Designing a minibinder against a thioredoxin family protein

A tryptophan sits in a loop just ahead of the paired cysteines of our target, a thioredoxin family protein from Gammaproteobacteria. Around it lie a second tryptophan, exposed backbone and several positively charged side chains. We follow a 65-residue minibinder through rounds of substitutions against this site. All structures and outcomes here are computed predictions, and none comes from an experiment.

The target sequence: MQAMTIGFNSEYAEEAPSLEEIEGLKGPVLLEFGAPWCGHCQAARDAIEDTMKSNADMAHIKVFDGKGKRLGRQFGVKLWPTLILLQDGQEVKRIVRFTSKVEVRELLAYCSVLSKP

The starting binder: HFYYRVKSPRLRKLLKYYYKKNKKYIPEKEFEKMANYIKDVDDDDYEYMAYYMRNYFDSPLFLLQ

What does Tyr37Lys do in the binder's second helix, where the tyrosine rests against target Lys67 and shares hydrogen bonds with it? The variant ranks worse than the starting design and cannot be placed reliably on the target. Setting one lysine beside another may replace useful packing with repulsion.

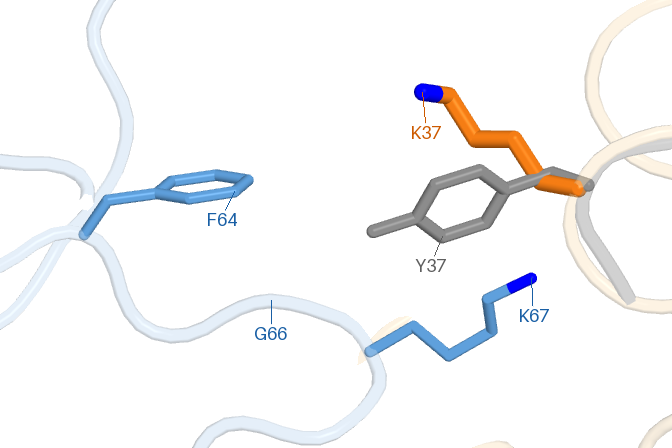
Tyr37Lys laid onto the earlier pose, with the old side chain gray, the new one orange, and target Phe64, Gly66 and Lys67 blue. Each close-up shows one of several predicted models, with close polar atoms joined by dashes; only those that persist from model to model count as bonds in the text.

Binder Val41, in a loop, also touches target Lys67, so how does Val41Ile fare? It is predicted to be deleterious. No dependable binding arrangement emerges, so the idea that the extra methyl group crowds this spot remains a guess.

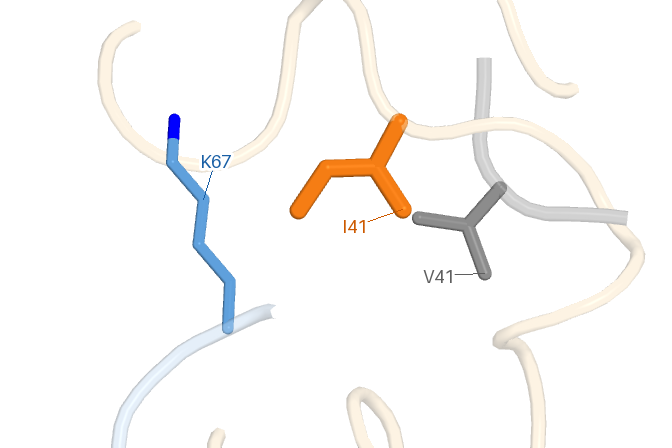
Val41Ile beside target Lys67.

What about Tyr37Gln + Ser59Asp + Leu61His? Tyr37 holds target Lys67, while in the third helix Ser59 hydrogen-bonds to the backbone of target Gly39 and Leu61 lies against that glycine. The combination is expected to reduce affinity, and its placement is uncertain. Any of the three substitutions could be responsible.

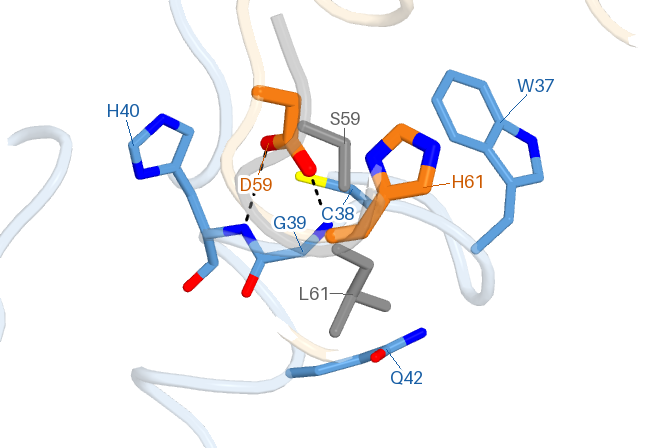
Ser59Asp and Leu61His near target Trp37, Cys38, Gly39, His40 and Gln42.

How does Asn55Trp affect the third helix? The asparagine hydrogen-bonds to target Arg97 and the backbone of target Lys78 and Trp80, and nestles against Leu79 and Trp80. The variant is expected to be a weaker binder, with no trustworthy pose. A bulky ring probably cannot reproduce the bonds of a compact amide.

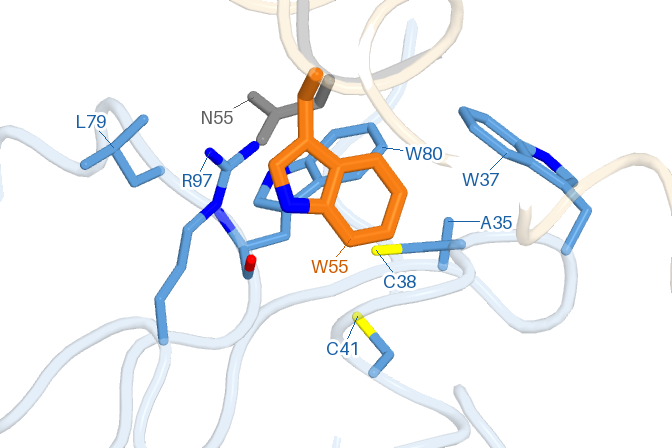
Asn55Trp laid onto the earlier pose, near target Trp37, Leu79, Trp80 and Arg97.

What follows from Tyr51Leu + Tyr52Gln + Leu61Phe, all in the third helix? Tyr51 leans on target Lys78, Tyr52 on target Trp37, Gly66 and Trp80, and Leu61 on target Gly39. This set ranks worse and leaves the complex poorly defined. Lost aromatic packing is a plausible cause, though the effects cannot be separated.

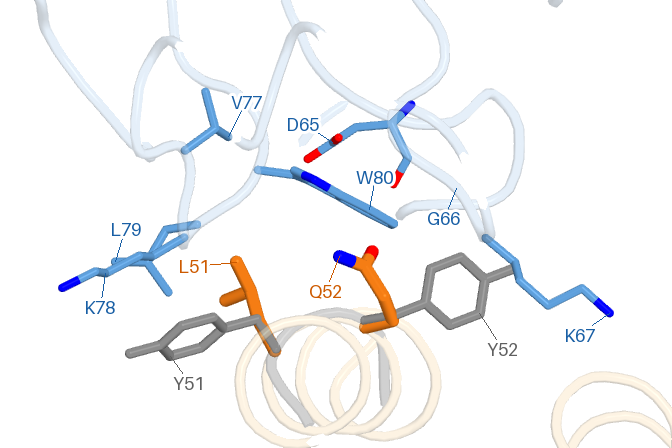
Tyr51Leu and Tyr52Gln laid onto the earlier pose, near target Gly66, Lys78 and Trp80.

What happens with Lys21Glu, at a first-helix position that has no consistent contact with the target? It is predicted to be beneficial, and this variant replaces the starting design as the running best. The glutamate makes no lasting contact either, so the interface does not explain the gain. Reducing the binder's positive charge might suit a site rich in lysine and arginine.

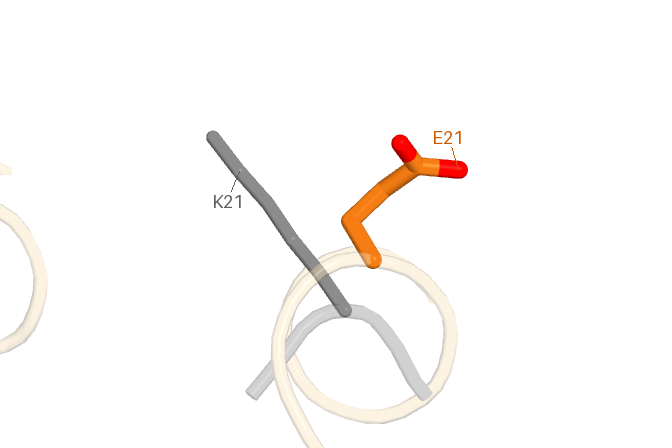
Lys21Glu, with no target residue close enough to draw.

With Glu21 carried forward, how does Tyr51Asn fare where the ring meets target Lys78? It ranks worse than the running best, and no reliable pose is found. In this version of the binder, the ring may help steady the interface.

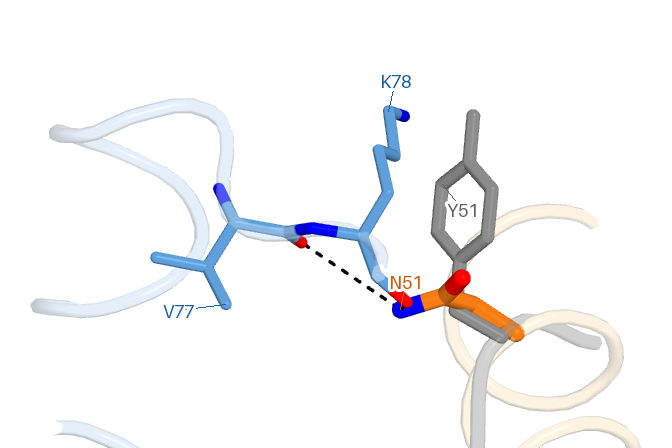
Tyr51Asn beside target Val77 and Lys78.

What does Asp58Tyr do in the third helix? The aspartate forms a salt bridge with target Arg97, and its backbone hydrogen-bonds to target His40. The substitution is expected to reduce affinity sharply. The variant's position is unresolved, but losing the charge pair is a likely cost.

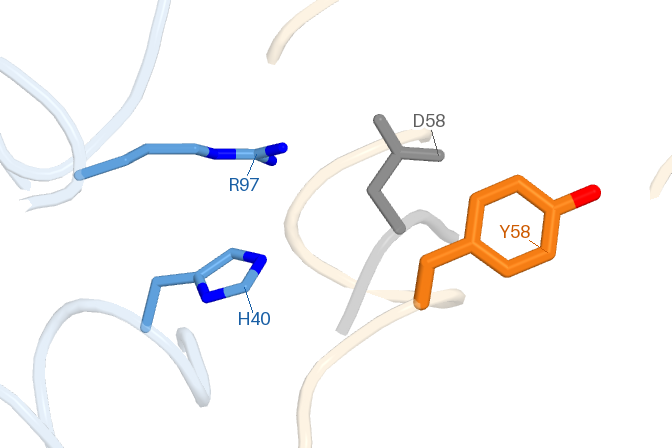
Asp58Tyr beside target His40 and Arg97.

How about Met49Ala, which shortens a third-helix side chain lying against target Lys67? The design ranks far worse and lacks a convincing pose. Alanine is probably too short to reach the lysine's hydrocarbon stem.

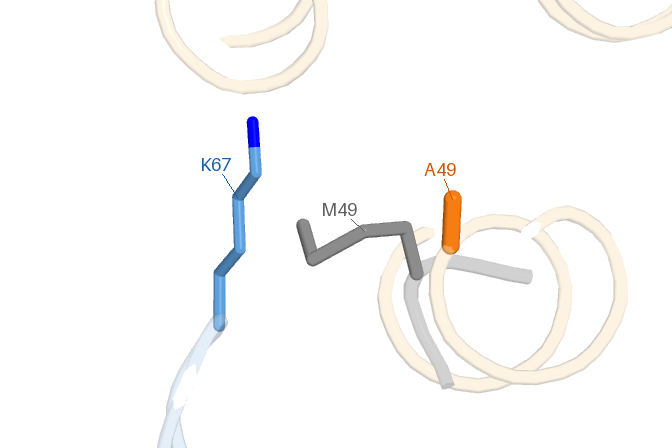
Met49Ala beside target Lys67.

Binder Asp45 makes a salt bridge from its loop to target Arg73, so what comes of Asp45Asn? A much weaker binder is expected, with no clear placement. Since asparagine keeps roughly the same shape, the missing negative charge is the likeliest explanation.

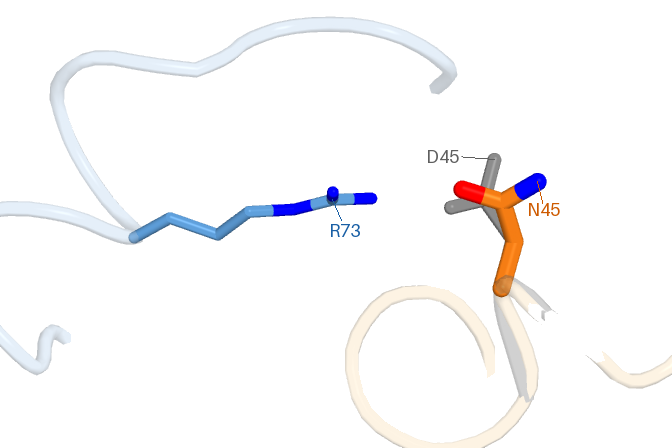
Asp45Asn laid onto the earlier pose, beside target Arg73.

What does Met49Tyr do, putting a ring where methionine meets target Lys67? It is predicted to be strongly deleterious, and its contacts cannot be established. Taken with the alanine result, this suggests that methionine's combination of reach and flexibility matters.

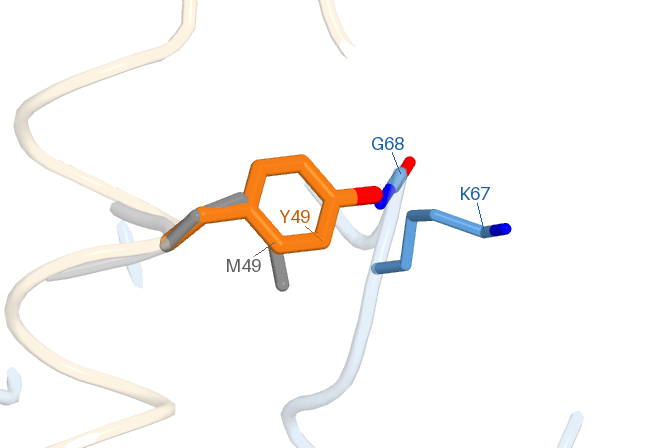
Met49Tyr laid onto the earlier pose, near target Lys67 and Gly68.

How does Asp58Asn fare at the position that pairs with target Arg97 and bonds through its backbone to target His40? It ranks far worse, without a dependable pose. Both a large and a similarly sized neutral replacement now score poorly, which points to the charge.

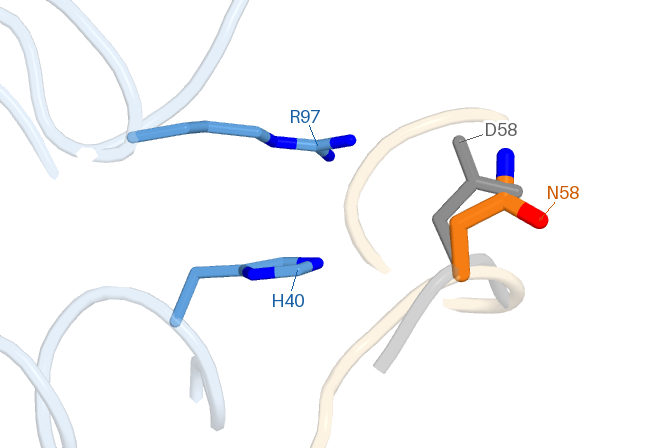
Asp58Asn laid onto the earlier pose, near target His40 and Arg97.

What happens with Pro60Tyr, where the third-helix proline touches target Gly39 and His40? This is expected to enhance affinity greatly, and it joins Glu21 in the running best. The tyrosine itself has no persistent target contact, but its neighbours shift. Binder Ser59 now presses against target Trp37 and Cys38, and binder Asp58 against target Arg97. Meanwhile Asp58 loses its backbone bond to target His40, and binder Leu61 leaves target Gly39. Removing proline's backbone constraint may let this end of the helix settle more snugly.

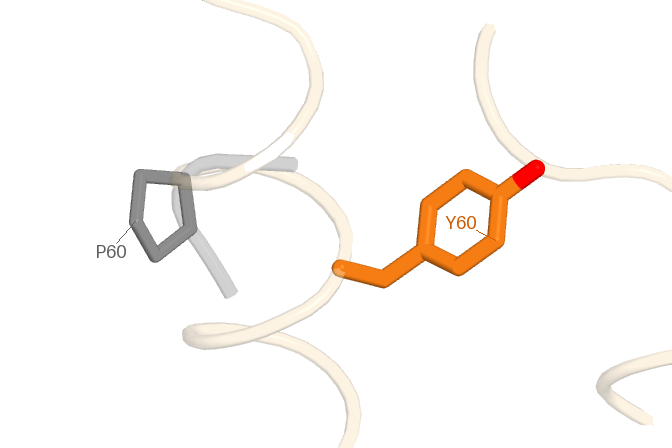
Pro60Tyr, with the earlier binder laid onto the variant's pose and no target residue close enough to draw.

What is the effect of Tyr52His, at the ring that spans target Trp37, Gly66 and Trp80? The variant ranks worse than the new running best. Of those partners, histidine keeps only Trp80, and binder Ser59 also loses touch with target Trp37. The smaller, more polar ring seems unable to bridge both tryptophans.

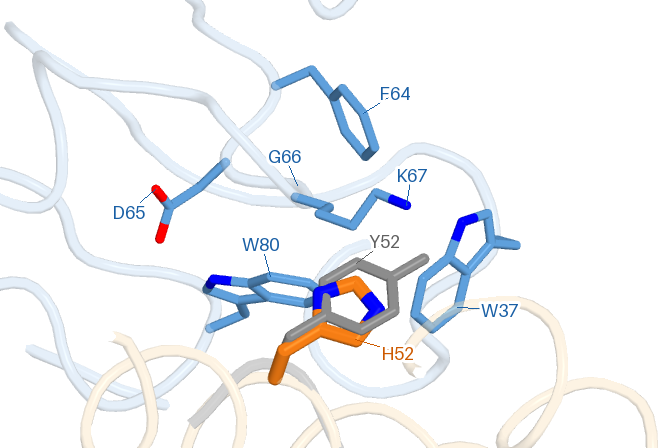
Tyr52His among target Trp37, Gly66, Lys67 and Trp80.

And Asn55Asp, which places a charge where the amide engages target Lys78, Leu79, Trp80 and Arg97? It is predicted to be deleterious. Aspartate forms a salt bridge with Arg97 and keeps its Trp80 contacts, but gives up Leu79 and the bond to the Lys78 backbone. Nearby, binder Tyr52 and Arg54 gain hydrogen bonds, while Arg54 and Asp58 lose packing. Asparagine's side chain can donate a hydrogen bond and aspartate's cannot, which may matter more here than an added charge pair.

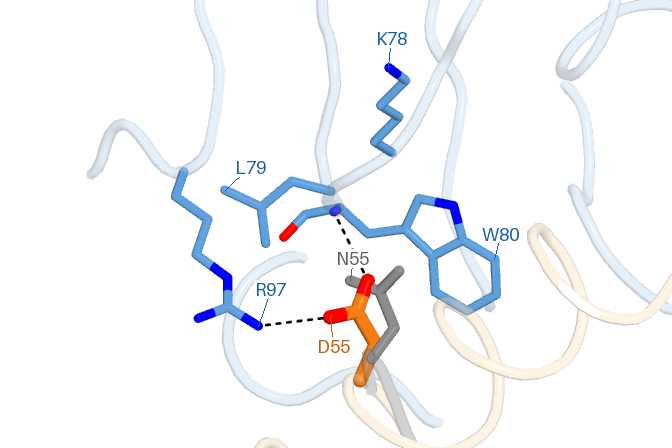
Asn55Asp among target Lys78, Leu79, Trp80 and Arg97.

What results from Asp45Glu + Tyr51Asn + Leu63Lys? In the running best, Asp45 no longer has a stable target contact, Tyr51 rests on target Lys78, and Leu63, in the third helix, touches target Gly39. The variant is expected to be a stronger binder, and all three substitutions are kept. Glu45 forms a salt bridge with target Arg73, Asn51 still meets Lys78, and Lys63 stays against Gly39 while adding a hydrogen bond to the backbone of target Trp37. Glutamate's longer reach and the new bond may both help, but neither is tested alone. Tyr51Asn ranks worse by itself in the earlier background, so here it may be tolerated or simply outweighed.

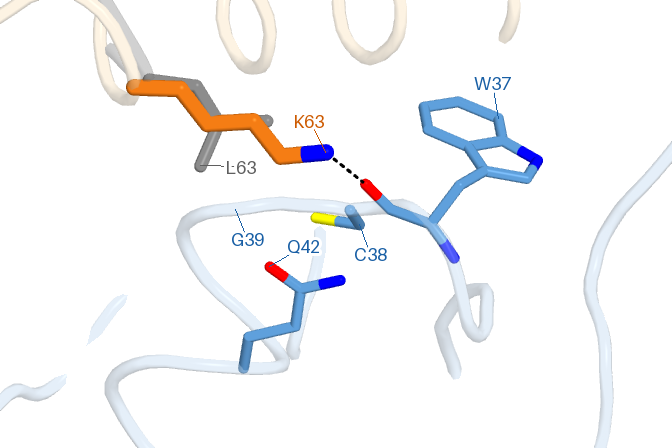
Leu63Lys near target Trp37, Cys38, Gly39 and Gln42.

What does Ser59Ala do, given that the serine sits against target Trp37 and Cys38 and hydrogen-bonds to the backbone of target Gly39? It ranks far worse. Alanine retains only the Cys38 contact, and the losses spread: binder Arg54 and Asp58 lose their packing against target Leu79 and Arg97 respectively, and binder Lys63 loses its bond to target Trp37. The small hydroxyl group appears to anchor this stretch of helix.

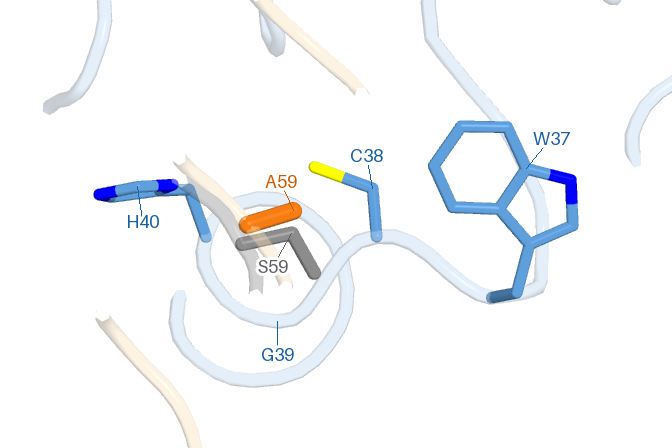
Ser59Ala near target Trp37, Cys38, Gly39 and His40.

The best design overall carries Lys21Glu + Asp45Glu + Tyr51Asn + Pro60Tyr + Leu63Lys. It ranks far better than the start, and its interface is predicted with confidence.

Its sequence: HFYYRVKSPRLRKLLKYYYKENKKYIPEKEFEKMANYIKDVDDDEYEYMANYMRNYFDSYLFKLQ

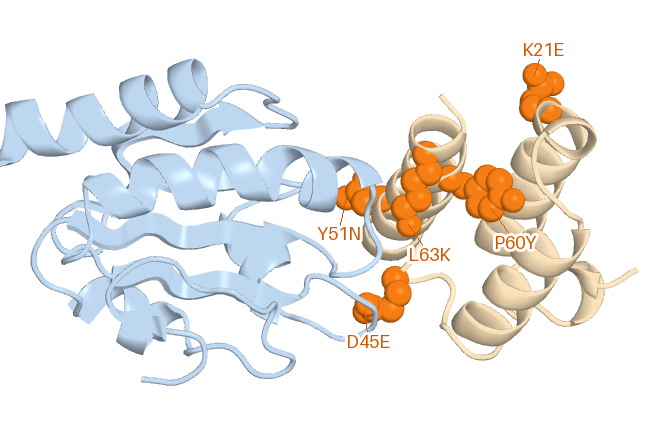
The whole final complex, with the target pale blue, the binder pale orange and the side chains that differ from the start as orange spheres.

What, then, does this target want from a binder? The predictions favor an interface carried mainly by the third helix. Aromatic rings cover the tryptophans, with binder Tyr52 spanning target Trp37 and Trp80 and binder Tyr56 also meeting Trp37. Small polar side chains, Asn55 and Ser59, bond to exposed target backbone, while binder Phe62 and Lys63 cover the area around target Gly39. Acidic side chains at binder positions 45 and 58 pair with target Arg73 and Arg97, and binder Tyr37, Val41 and Met49 gather around target Lys67. Away from direct contact, the predictions prefer glutamate to lysine at binder position 21 and tyrosine to proline at 60.

They argue against neutralizing either interface acid, resizing the side chains around target Lys67, shrinking the ring at binder position 52, adding bulk or negative charge at 55, or removing the hydroxyl at 59.